The target is AMP nucleosidase from bacteria.

Target sequence: MKSFTYFSGAHSGNKPEYLEAARKVGTYLGQKGCFTKYGGSRTGLMGEFCFSYLKAQKEHSNSGKIVGILPQKYFSVNNPDKIGIEYIVTETLSERKNLLIKDVDAFLVMPGGTGTMDEIYEIIETDYLPADRDPTIKDYSIRPIFILNLFGYYDSTKAQLDHMITEGFLIPKKVESLFFYDTIEDYIAALDRFLES

Starting nanobody, numbered sequentially along its chain: DVQLVESGGGVVQPGGSLRLSCVASGYFFSLYDMGWYRQAPGKEREKVAHISAEGSTNYADSAKGRFTISRDESKNTVYLQMNSLRPEDTAAYYCRARGGMRGAEYWGQGTLVTVSS

Co-folded model of the target and the binder:
């Protein structure tokens, strides 16, 4: 079974469809029982994802697991004893980001703020650097990033990345792992095909 | 990088059938549009069949009704079933994958199909 890290905002956004999408993806992964990491927040899209995962995992009685990764200074705010999931507590934000990115097969990206953008760019930089420097690294080590572009939320990100390429500051290869889906239905259908492979 | 390996080519009589396979490496097969192209000696490479990541198919006029493209996610394989083969179908057949934000394109090395008496 493939494993994932989920990234999104800790806020709810300004449309109910944002929370609904997080709920649907969480329910989908919990039903499938995929090992999942996330940033550990109980609020906004992150919270909806985690609670929906847990509900579906319990309803299906599968071996699925969701792990929250939090820096120590934010651990008490999220009150992990009431959620009932495993947490990994880190000393620094940098350590947390490293643990979120390592040892998973793919990434789930829902709407979010600058923290979500930081995580996307970190994945791009870490995944492609070894492949650029070592020709023995196979393409399958570069992991897909599934991005929900609900209401065109990430259109400006795509435009900025295109500008970087046009202006010669980004090679086109580094965006080959980015897969954008305009609807939650197409997003989940892509995940379902990915799990079959 | 994605690597594509074709197989199933060979020599067949007119009216015969062949099934081509293309196996893809990496995590990305299920996320890519796939296609078959062919190139006869002295001619330009031309599209034969296309199948989107979602399963939608499209065929060149010369292939409609005779050829069927399909994909198997569990084997990371795209197929071209070729029926009612004609001498003009003689060509090298190439597997193509396309996907990602900017439509990155990958090609296999090709497999030869010869239709002759």
């Amino acid at each position: 079974m493939k494993s994932f890290t989920y990234f999104s905002g800790a806020h709810s956004g300004n449309k109910p469809e944002y929370l609904e999408a997080a709920r649907k993806v969480g329910t989908y992964l919990g039903q499938k029982g995929c090992f999942t990491k996330y940033g550990g927040s109980r609020t906004g899209l992150m919270g909806e994802f985690c609670f929906s995962y847990l509900k579906a995992q319990k309803e299906h009685s599968n071996s699925g697991k969701i792990v929250g990764i939090l820096p120590q200074k934010y651990f008490s705010v999220n009150n992990p004893d009431k959620i009932g999931i495993e947490y990994i507590v880190t000393e620094t934000l940098s350590e947390r980001k490293n643990l979120l990115i390592k040892d998973v097969d793919a990434f789930l990206v829902m709407p979010g703020g600058t923290g979500t953008m930081d995580e996307i760019y970190e994945i791009i930089e870490t995944d492609y650097l070894p492949a650029d420097r070592d020709p023995t690294i196979k393409d399958y080590s570069i992991r897909p990033i599934f991005i929900l572009n609900l209401f065109g939320y990430y259109d400006s990100t795509k435009a900025q990345l295109d500008h970087m390429i046009t202006e010669g500051f980004l090679i086109p290869k580094k965006v080959e792992s980015l897969f954008f889906y305009d609807t939650i239905e197409d997003y989940i259908a892509a995940l379902d095909r990915f799990l079959e492979s | 990088d994605v690597q594509l390996v074709e197989s199933g080519g060979g020599v067949v009589q007119p009216g015969g059938s062949l099934r081509l396979s293309c196996v893809a490496s990496g995590y990305f097969f299920s996320l890519y549009d796939m296609g078959w192209y062919r190139q006869a000696p002295g001619k330009e490479r031309e599209k034969v069949a296309h199948i989107s990541a979602e399963g939608s198919t499209n065929y060149a006029d010369s292939a409609k009704g005779r050829f069927t493209i399909s994909r198997d996610e569990s084997k990371n394989t795209v197929y071209l079933q070729m029926n009612s083969l004609r001498p003009e179908d003689t060509a090298a057949y190439y597997c193509r994958a396309r996907g990602g934000m900017r439509g990155a394109e990958y090609w296999g090395q090709g497999t030869l199909v010869t239709v002759s008496s």

Every structure and binding outcome described here was predicted by computation, and none was measured.

## Candidate 1: Phe28Trp

It seemed from the prediction that Phe28Trp was unfavorable to binding, compared with the starting design, which served as the reference. In the binder's CDR1, Phe28 rested against the target's Ile142, Arg143, Pro144, Ser177 and Phe179. Tryptophan kept these partners and also reached Glu176, but the neighboring binder residue Tyr27 lost touch with the target's Asp105 and Arg143. The larger ring may have shifted the loop at a cost that the added contacts did not repay.

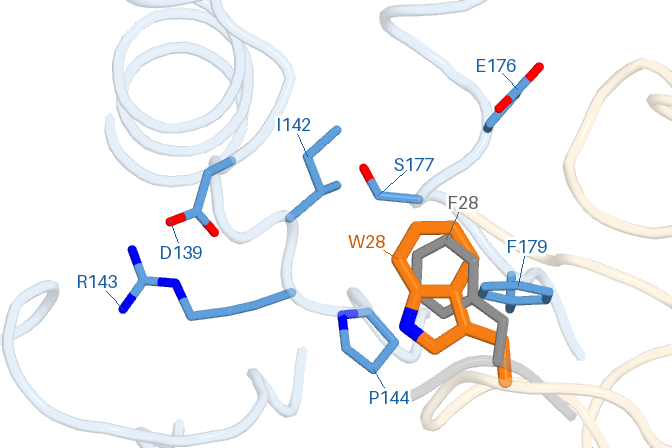
Phe28Trp near the target's Ile142, Pro144 and Phe179, with the old side chain in gray, the new one in orange and target residues in blue. The close-ups each come from a single predicted structure, whose polar contacts are dashed; the text counts only contacts that most of the models share.

## Candidate 2: Phe28Tyr

My reading of the prediction was that Phe28Tyr greatly weakened binding. The change added only a hydroxyl to the same CDR1 ring, yet the binder could no longer be placed reliably on the target. Burying a hydroxyl without a hydrogen-bond partner is costly, and the site between the target's Ile142, Pro144 and Phe179 may have suited a compact, wholly nonpolar ring. Phe28 stayed.

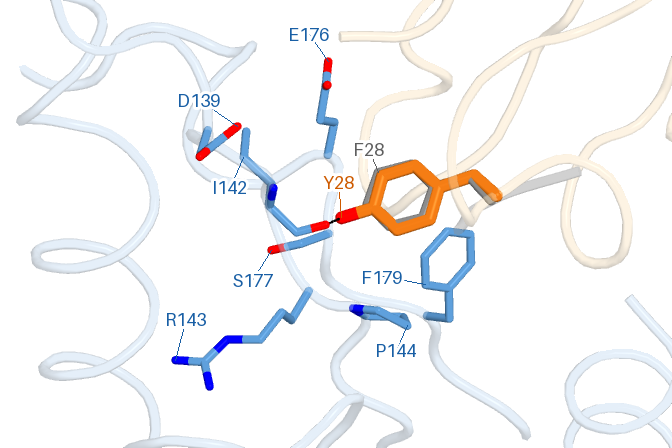
Phe28Tyr with the target's Ile142, Arg143, Pro144 and Phe179.

## Candidate 3: Tyr32Gly

The thing to know about Tyr32Gly was that it sharply weakened the predicted interaction. Tyr32, in CDR1, had leaned on the target's strand residue Phe179, whereas glycine made no lasting contact. The binder's Gly100 gained a backbone hydrogen bond to the target's Glu176, while Tyr27 lost its bond to Asp105. Removing the side chain probably uncovered part of Phe179 and made the loop more flexible.

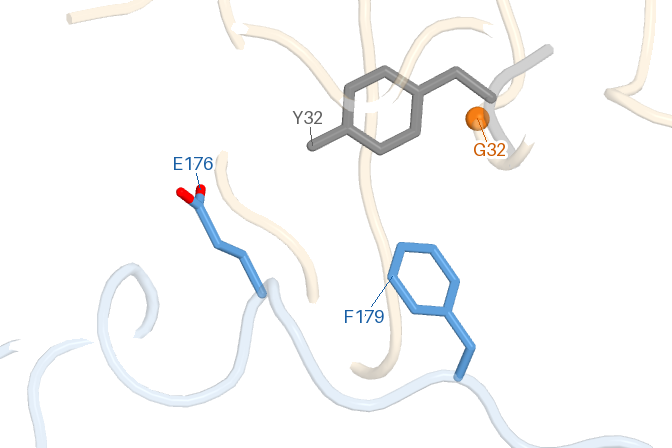
Tyr32Gly beside the target's Glu176 and Phe179.

## Candidate 4: Leu31Pro

When Leu31Pro was introduced, the computed verdict for binding was severe impairment. Leu31, also in CDR1, spanned a hydrophobic patch formed by the target's Pro144, Phe146 and Phe179. Proline reached only Phe179, and the binder's Ser30 lost its backbone hydrogen bond to the target's Arg193. Proline is short and restricts the backbone, so it likely both underfilled the patch and distorted the loop.

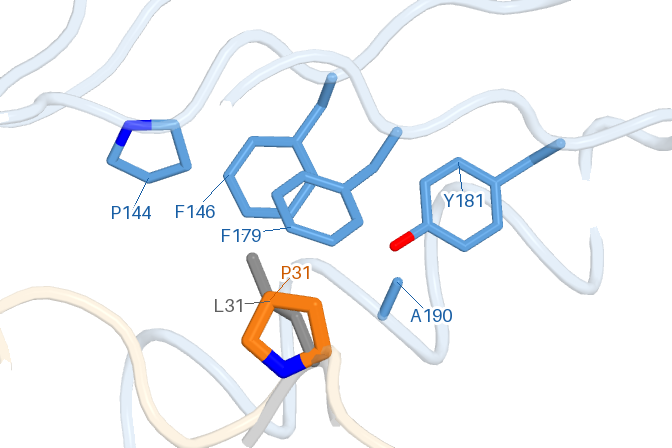
Leu31Pro with the target's Pro144, Phe146 and Phe179.

## Candidate 5: Tyr27Arg

Tyr27Arg, placed in the reference, seemed inconsequential for predicted binding. In CDR1, Tyr27 had hydrogen-bonded to the target's Asp105 and lain against Arg143, Pro144 and Phe194. Arginine formed a salt bridge with Asp105, hydrogen-bonded to Ser141 and still touched Pro144. The new polar contacts apparently made up for the lost aromatic packing. With no clear gain, the reference kept its tyrosine.

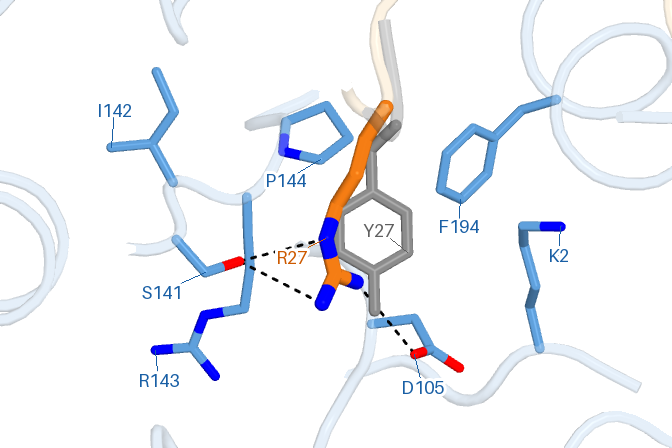
Tyr27Arg with the target's Asp105, Ser141, Pro144 and Phe194.

## Candidate 6: Gly100Tyr

My expectation from the model was that Gly100Tyr made binding much weaker. Gly100, in CDR3, only grazed the target's Glu176, Leu178 and Phe179, and with tyrosine no convincing complex emerged. Sparse contact need not mean spare room. The next binder residue, Met101, hydrogen-bonded backbone to backbone with the target's Leu178, and glycine may have allowed that close approach.

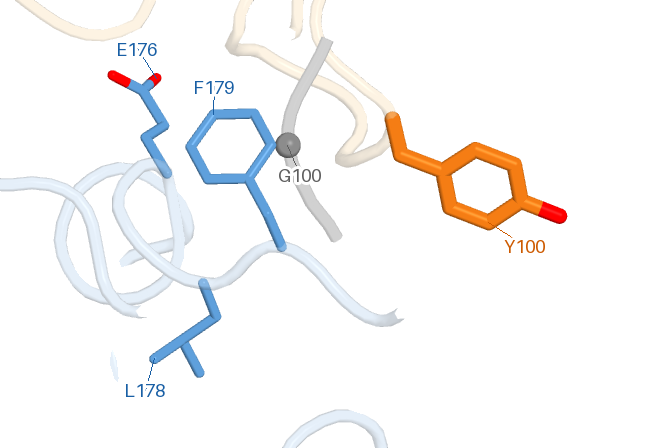
Gly100Tyr, with the variant laid onto the earlier design's pose, near the target's Glu176, Leu178 and Phe179.

## Candidate 7: Tyr32Met

The main point about Tyr32Met was that it strengthened the predicted interaction. Like tyrosine, methionine at this CDR1 position lay against the target's Phe179. Nearby, the binder's Phe28 traded contact with the target's Arg143 for Glu176, and Tyr27 let go of Asp105. These shifts did not readily explain the gain. Perhaps a flexible, nonpolar chain fitted Phe179 better than a rigid ring while supplying the cover that glycine lacked. This candidate became the reference.

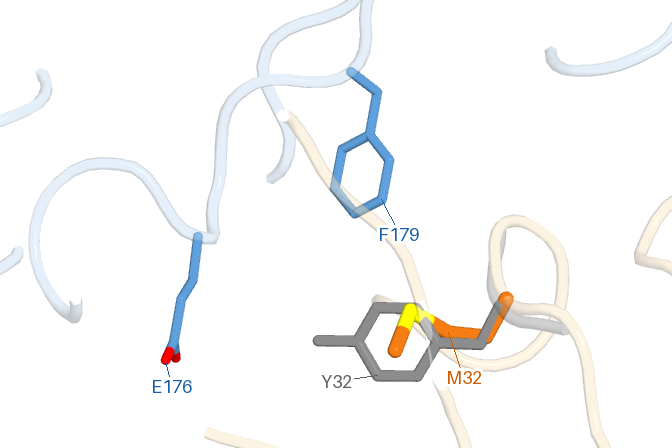
Tyr32Met beside the target's Glu176 and Phe179.

## Candidate 8: Ser30Leu

With Ser30Leu added to the new reference, the predicted verdict was a large loss of binding. Ser30, in CDR1, sat against the target's helix residue Arg193 and hydrogen-bonded to it through the binder's backbone. Leucine left the model without a dependable binding arrangement, so there were no new contacts to inspect. Its longer, branched side chain may have been too bulky so near the helix.

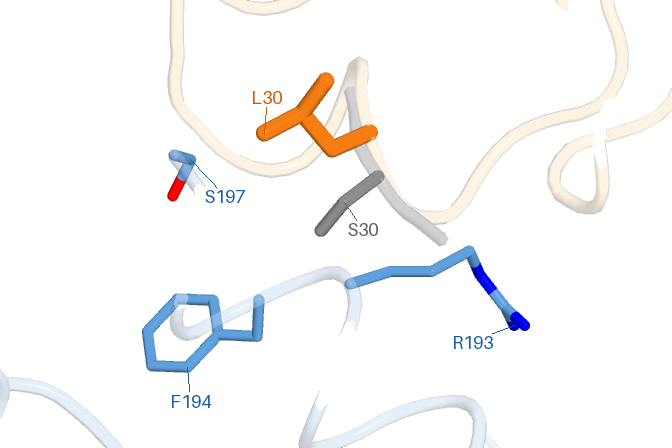
Ser30Leu with the target's Arg193, Phe194 and Ser197.

## Candidate 9: Gly100Tyr

It appeared that Gly100Tyr, now placed in the reference carrying Met32, was highly unfavorable to predicted binding. Glycine had again just brushed the target's Glu176, Leu178 and Phe179, and tyrosine again gave no trustworthy complex. The change in CDR1 had evidently not made a ring acceptable at this point in CDR3.

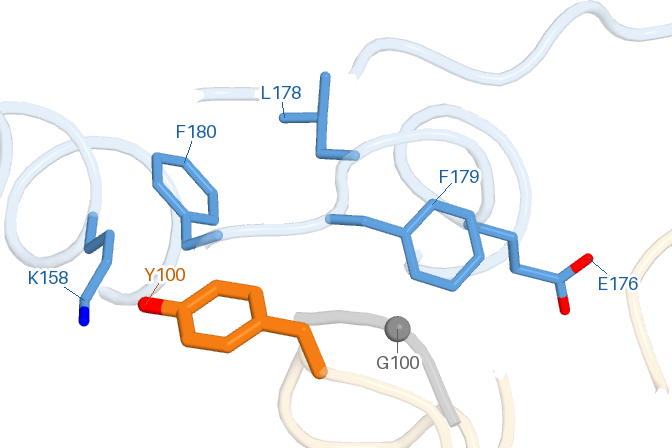
Gly100Tyr with the target's Lys158, Glu176, Leu178, Phe179 and Phe180.

## Candidate 10: Ser30Pro

My reading of the model was that Ser30Pro strengthened binding. Proline preserved serine's backbone hydrogen bond and packing with the target's Arg193, and extended the contact to Phe194 and Ser197. The binder's Tyr27 also regained its hydrogen bond to the target's Asp105 and touched Lys2. Unlike leucine, proline adds nonpolar surface close to the backbone, and it may also have held CDR1 in a suitable shape. The same amino acid had fared badly at position 31, a reminder of how local such preferences are. The reference now carried Ser30Pro/Tyr32Met.

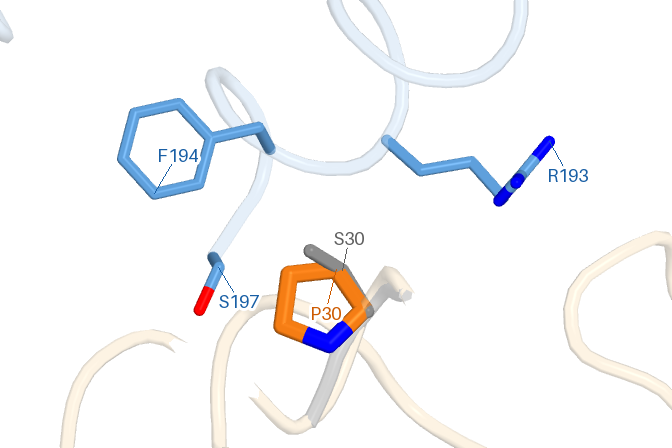
Ser30Pro with the target's Arg193, Phe194 and Ser197.

## Candidate 11: Tyr27Phe

The thing to note about Tyr27Phe was that it greatly weakened the modelled interaction. Without its hydroxyl, this CDR1 ring could not hydrogen-bond to the target's Asp105. It also left Lys2, Ser141 and Phe194, touching just Ile142, Arg143 and Pro144, and the binder's framework residue Asn76 lost a hydrogen bond to the target's Ser197.

Since arginine had been tolerated earlier, the site seemed to prefer a long side chain with a polar tip. The Asp105 bond was probably not the whole explanation, because Tyr32Met had improved the design while losing it.

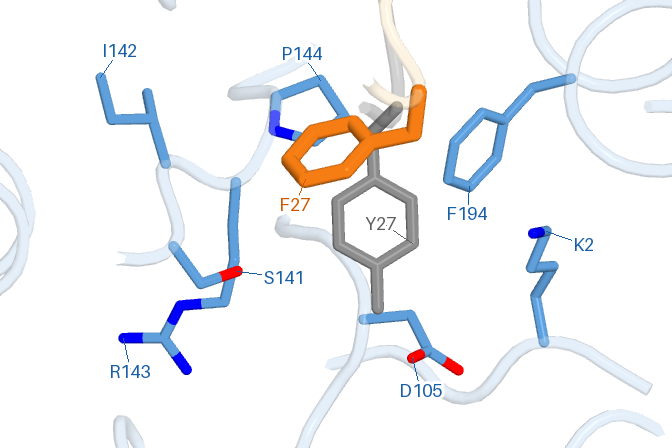
Tyr27Phe with the target's Lys2, Asp105, Ile142, Pro144 and Phe194.

## Candidate 12: Tyr106Arg

Once Tyr106Arg was introduced, the computed verdict was a steep drop in binding. Tyr106, at the end of CDR3, had hydrogen-bonded to the target's loop residue Glu176. Arginine made a salt bridge there instead, but the binder's Tyr27 lost its contacts with the target's Lys2 and Asp105. An exposed salt bridge often gains little over contact with water, and the tyrosine ring may have helped support the binder's loops.

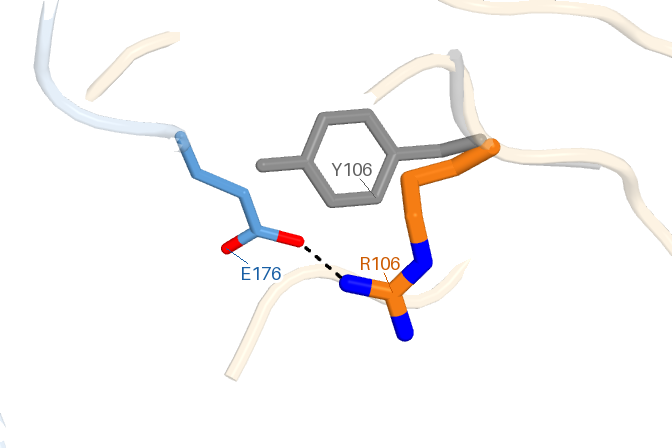
Tyr106Arg beside the target's Glu176, with the old binder laid onto the new pose.

## Candidate 13: Pro30Met

It seemed that Pro30Met, placed in the reference, was very unfavorable to predicted binding. Proline had fitted against the target's Arg193, Phe194 and Ser197, whereas methionine produced no reliable placement of the binder. Together with the leucine result, this suggested that hydrophobicity was not enough at this CDR1 position and that the side chain had to be compact.

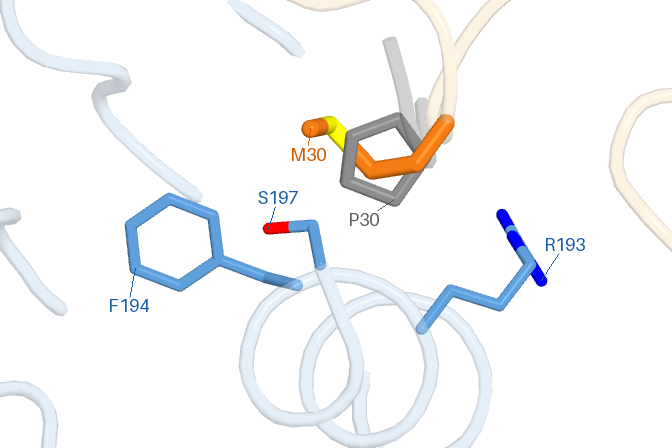
Pro30Met with the target's Arg193, Phe194 and Ser197.

## Candidate 14: Gly100Phe

My expectation from the prediction was that Gly100Phe weakened binding severely. Where the CDR3 glycine had skimmed the target's Glu176, Leu178 and Phe179, phenylalanine left the model unable to settle on a complex. Tyrosine's hydroxyl was therefore unlikely to have been the earlier problem. Ring bulk, or the loss of glycine's backbone freedom, fitted both results.

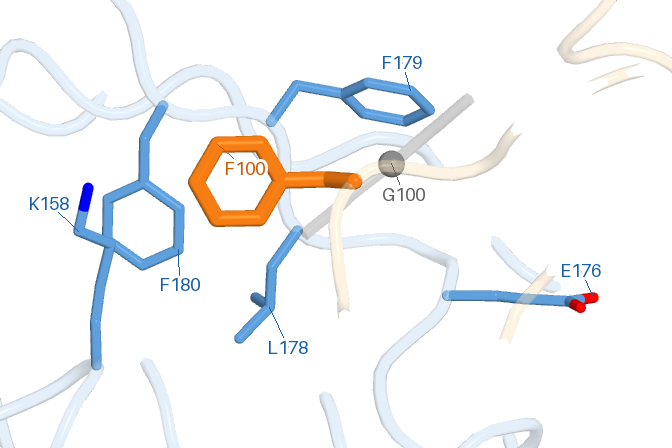
Gly100Phe with the target's Glu176, Leu178, Phe179 and Phe180.

## Candidate 15: Gly100Asp

The key fact about Gly100Asp was that it left the predicted interaction far weaker. Aspartate engaged the target more than glycine had, lying against Phe179 and hydrogen-bonding to the backbone of Phe180 and, through its own backbone, to Lys158. Meanwhile the binder's Tyr27 lost the target's Lys2 and Asp105. Even this smaller side chain may have displaced CDR3, with the added cost of a charge near a hydrophobic strand. More local contacts did not mean a better design.

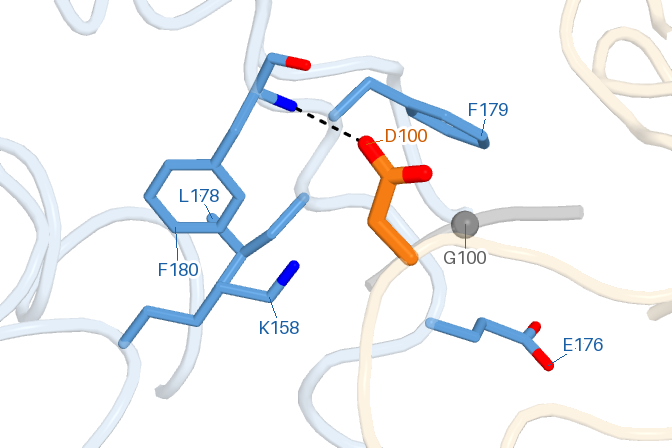
Gly100Asp with the target's Lys158, Phe179 and Phe180.

## Candidate 16: Tyr106Leu

With Tyr106Leu in place, the modelled verdict for binding was major impairment. Leucine could not reproduce the CDR3 tyrosine's hydrogen bond and scarcely reached the target's Glu176. Some packing appeared elsewhere, but the binder's Tyr27 again parted from the target's Lys2 and Asp105. As neither arginine nor leucine could stand in, this position probably benefited from having a ring and a hydroxyl together.

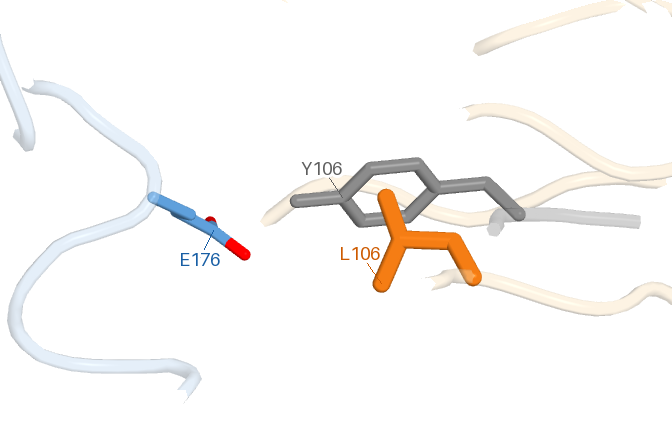
Tyr106Leu beside the target's Glu176.

## What the target wants from a binder

The best design was candidate 10, carrying Ser30Pro/Tyr32Met. Its interface was modelled with confidence, and its predicted binding was far better than that of the starting design.

Final sequence: DVQLVESGGGVVQPGGSLRLSCVASGYFFPLMDMGWYRQAPGKEREKVAHISAEGSTNYADSAKGRFTISRDESKNTVYLQMNSLRPEDTAAYYCRARGGMRGAEYWGQGTLVTVSS

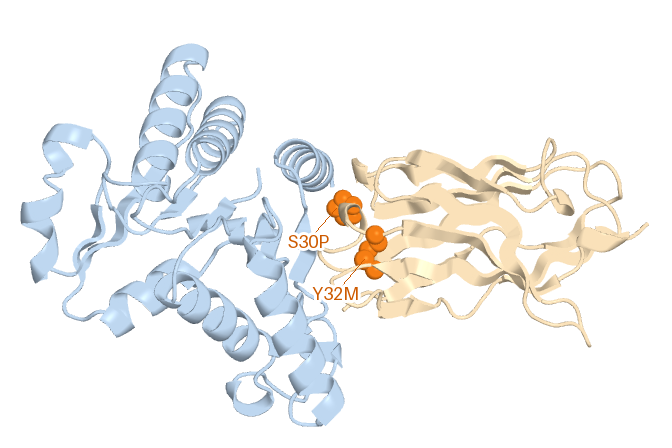
The whole final complex, with the target in pale blue, the binder in pale orange and the side chains that differ from the start as orange spheres.

The predictions favored a CDR1 that covered the target's hydrophobic patch around Pro144, Phe146 and Phe179, with phenylalanine at binder position 28, leucine at 31 and flexible methionine at 32. Position 30 needed a compact residue against the target's Arg193, with proline the best of those tried. Position 27 did best with a polar tip able to reach the target's Asp105, supplied by tyrosine or, in the starting design, arginine.

In CDR3, the predictions favored glycine at 100 and tyrosine at 106, the latter hydrogen-bonded to the target's Glu176. The binder's Met101 packed among the target's Leu161, Val175, Leu178 and Phe180, and its Arg102 formed a salt bridge with Asp162. In CDR2, Ala53 and Glu54 engaged the target's Arg193. These residues were never varied, so their importance was inferred from contacts alone.

The predictions argued against enlarging the ring at 28, long side chains at 30, proline at 31, glycine at 32, removing the hydroxyl at 27, and trading away Gly100 or Tyr106, even for a new hydrogen bond or salt bridge.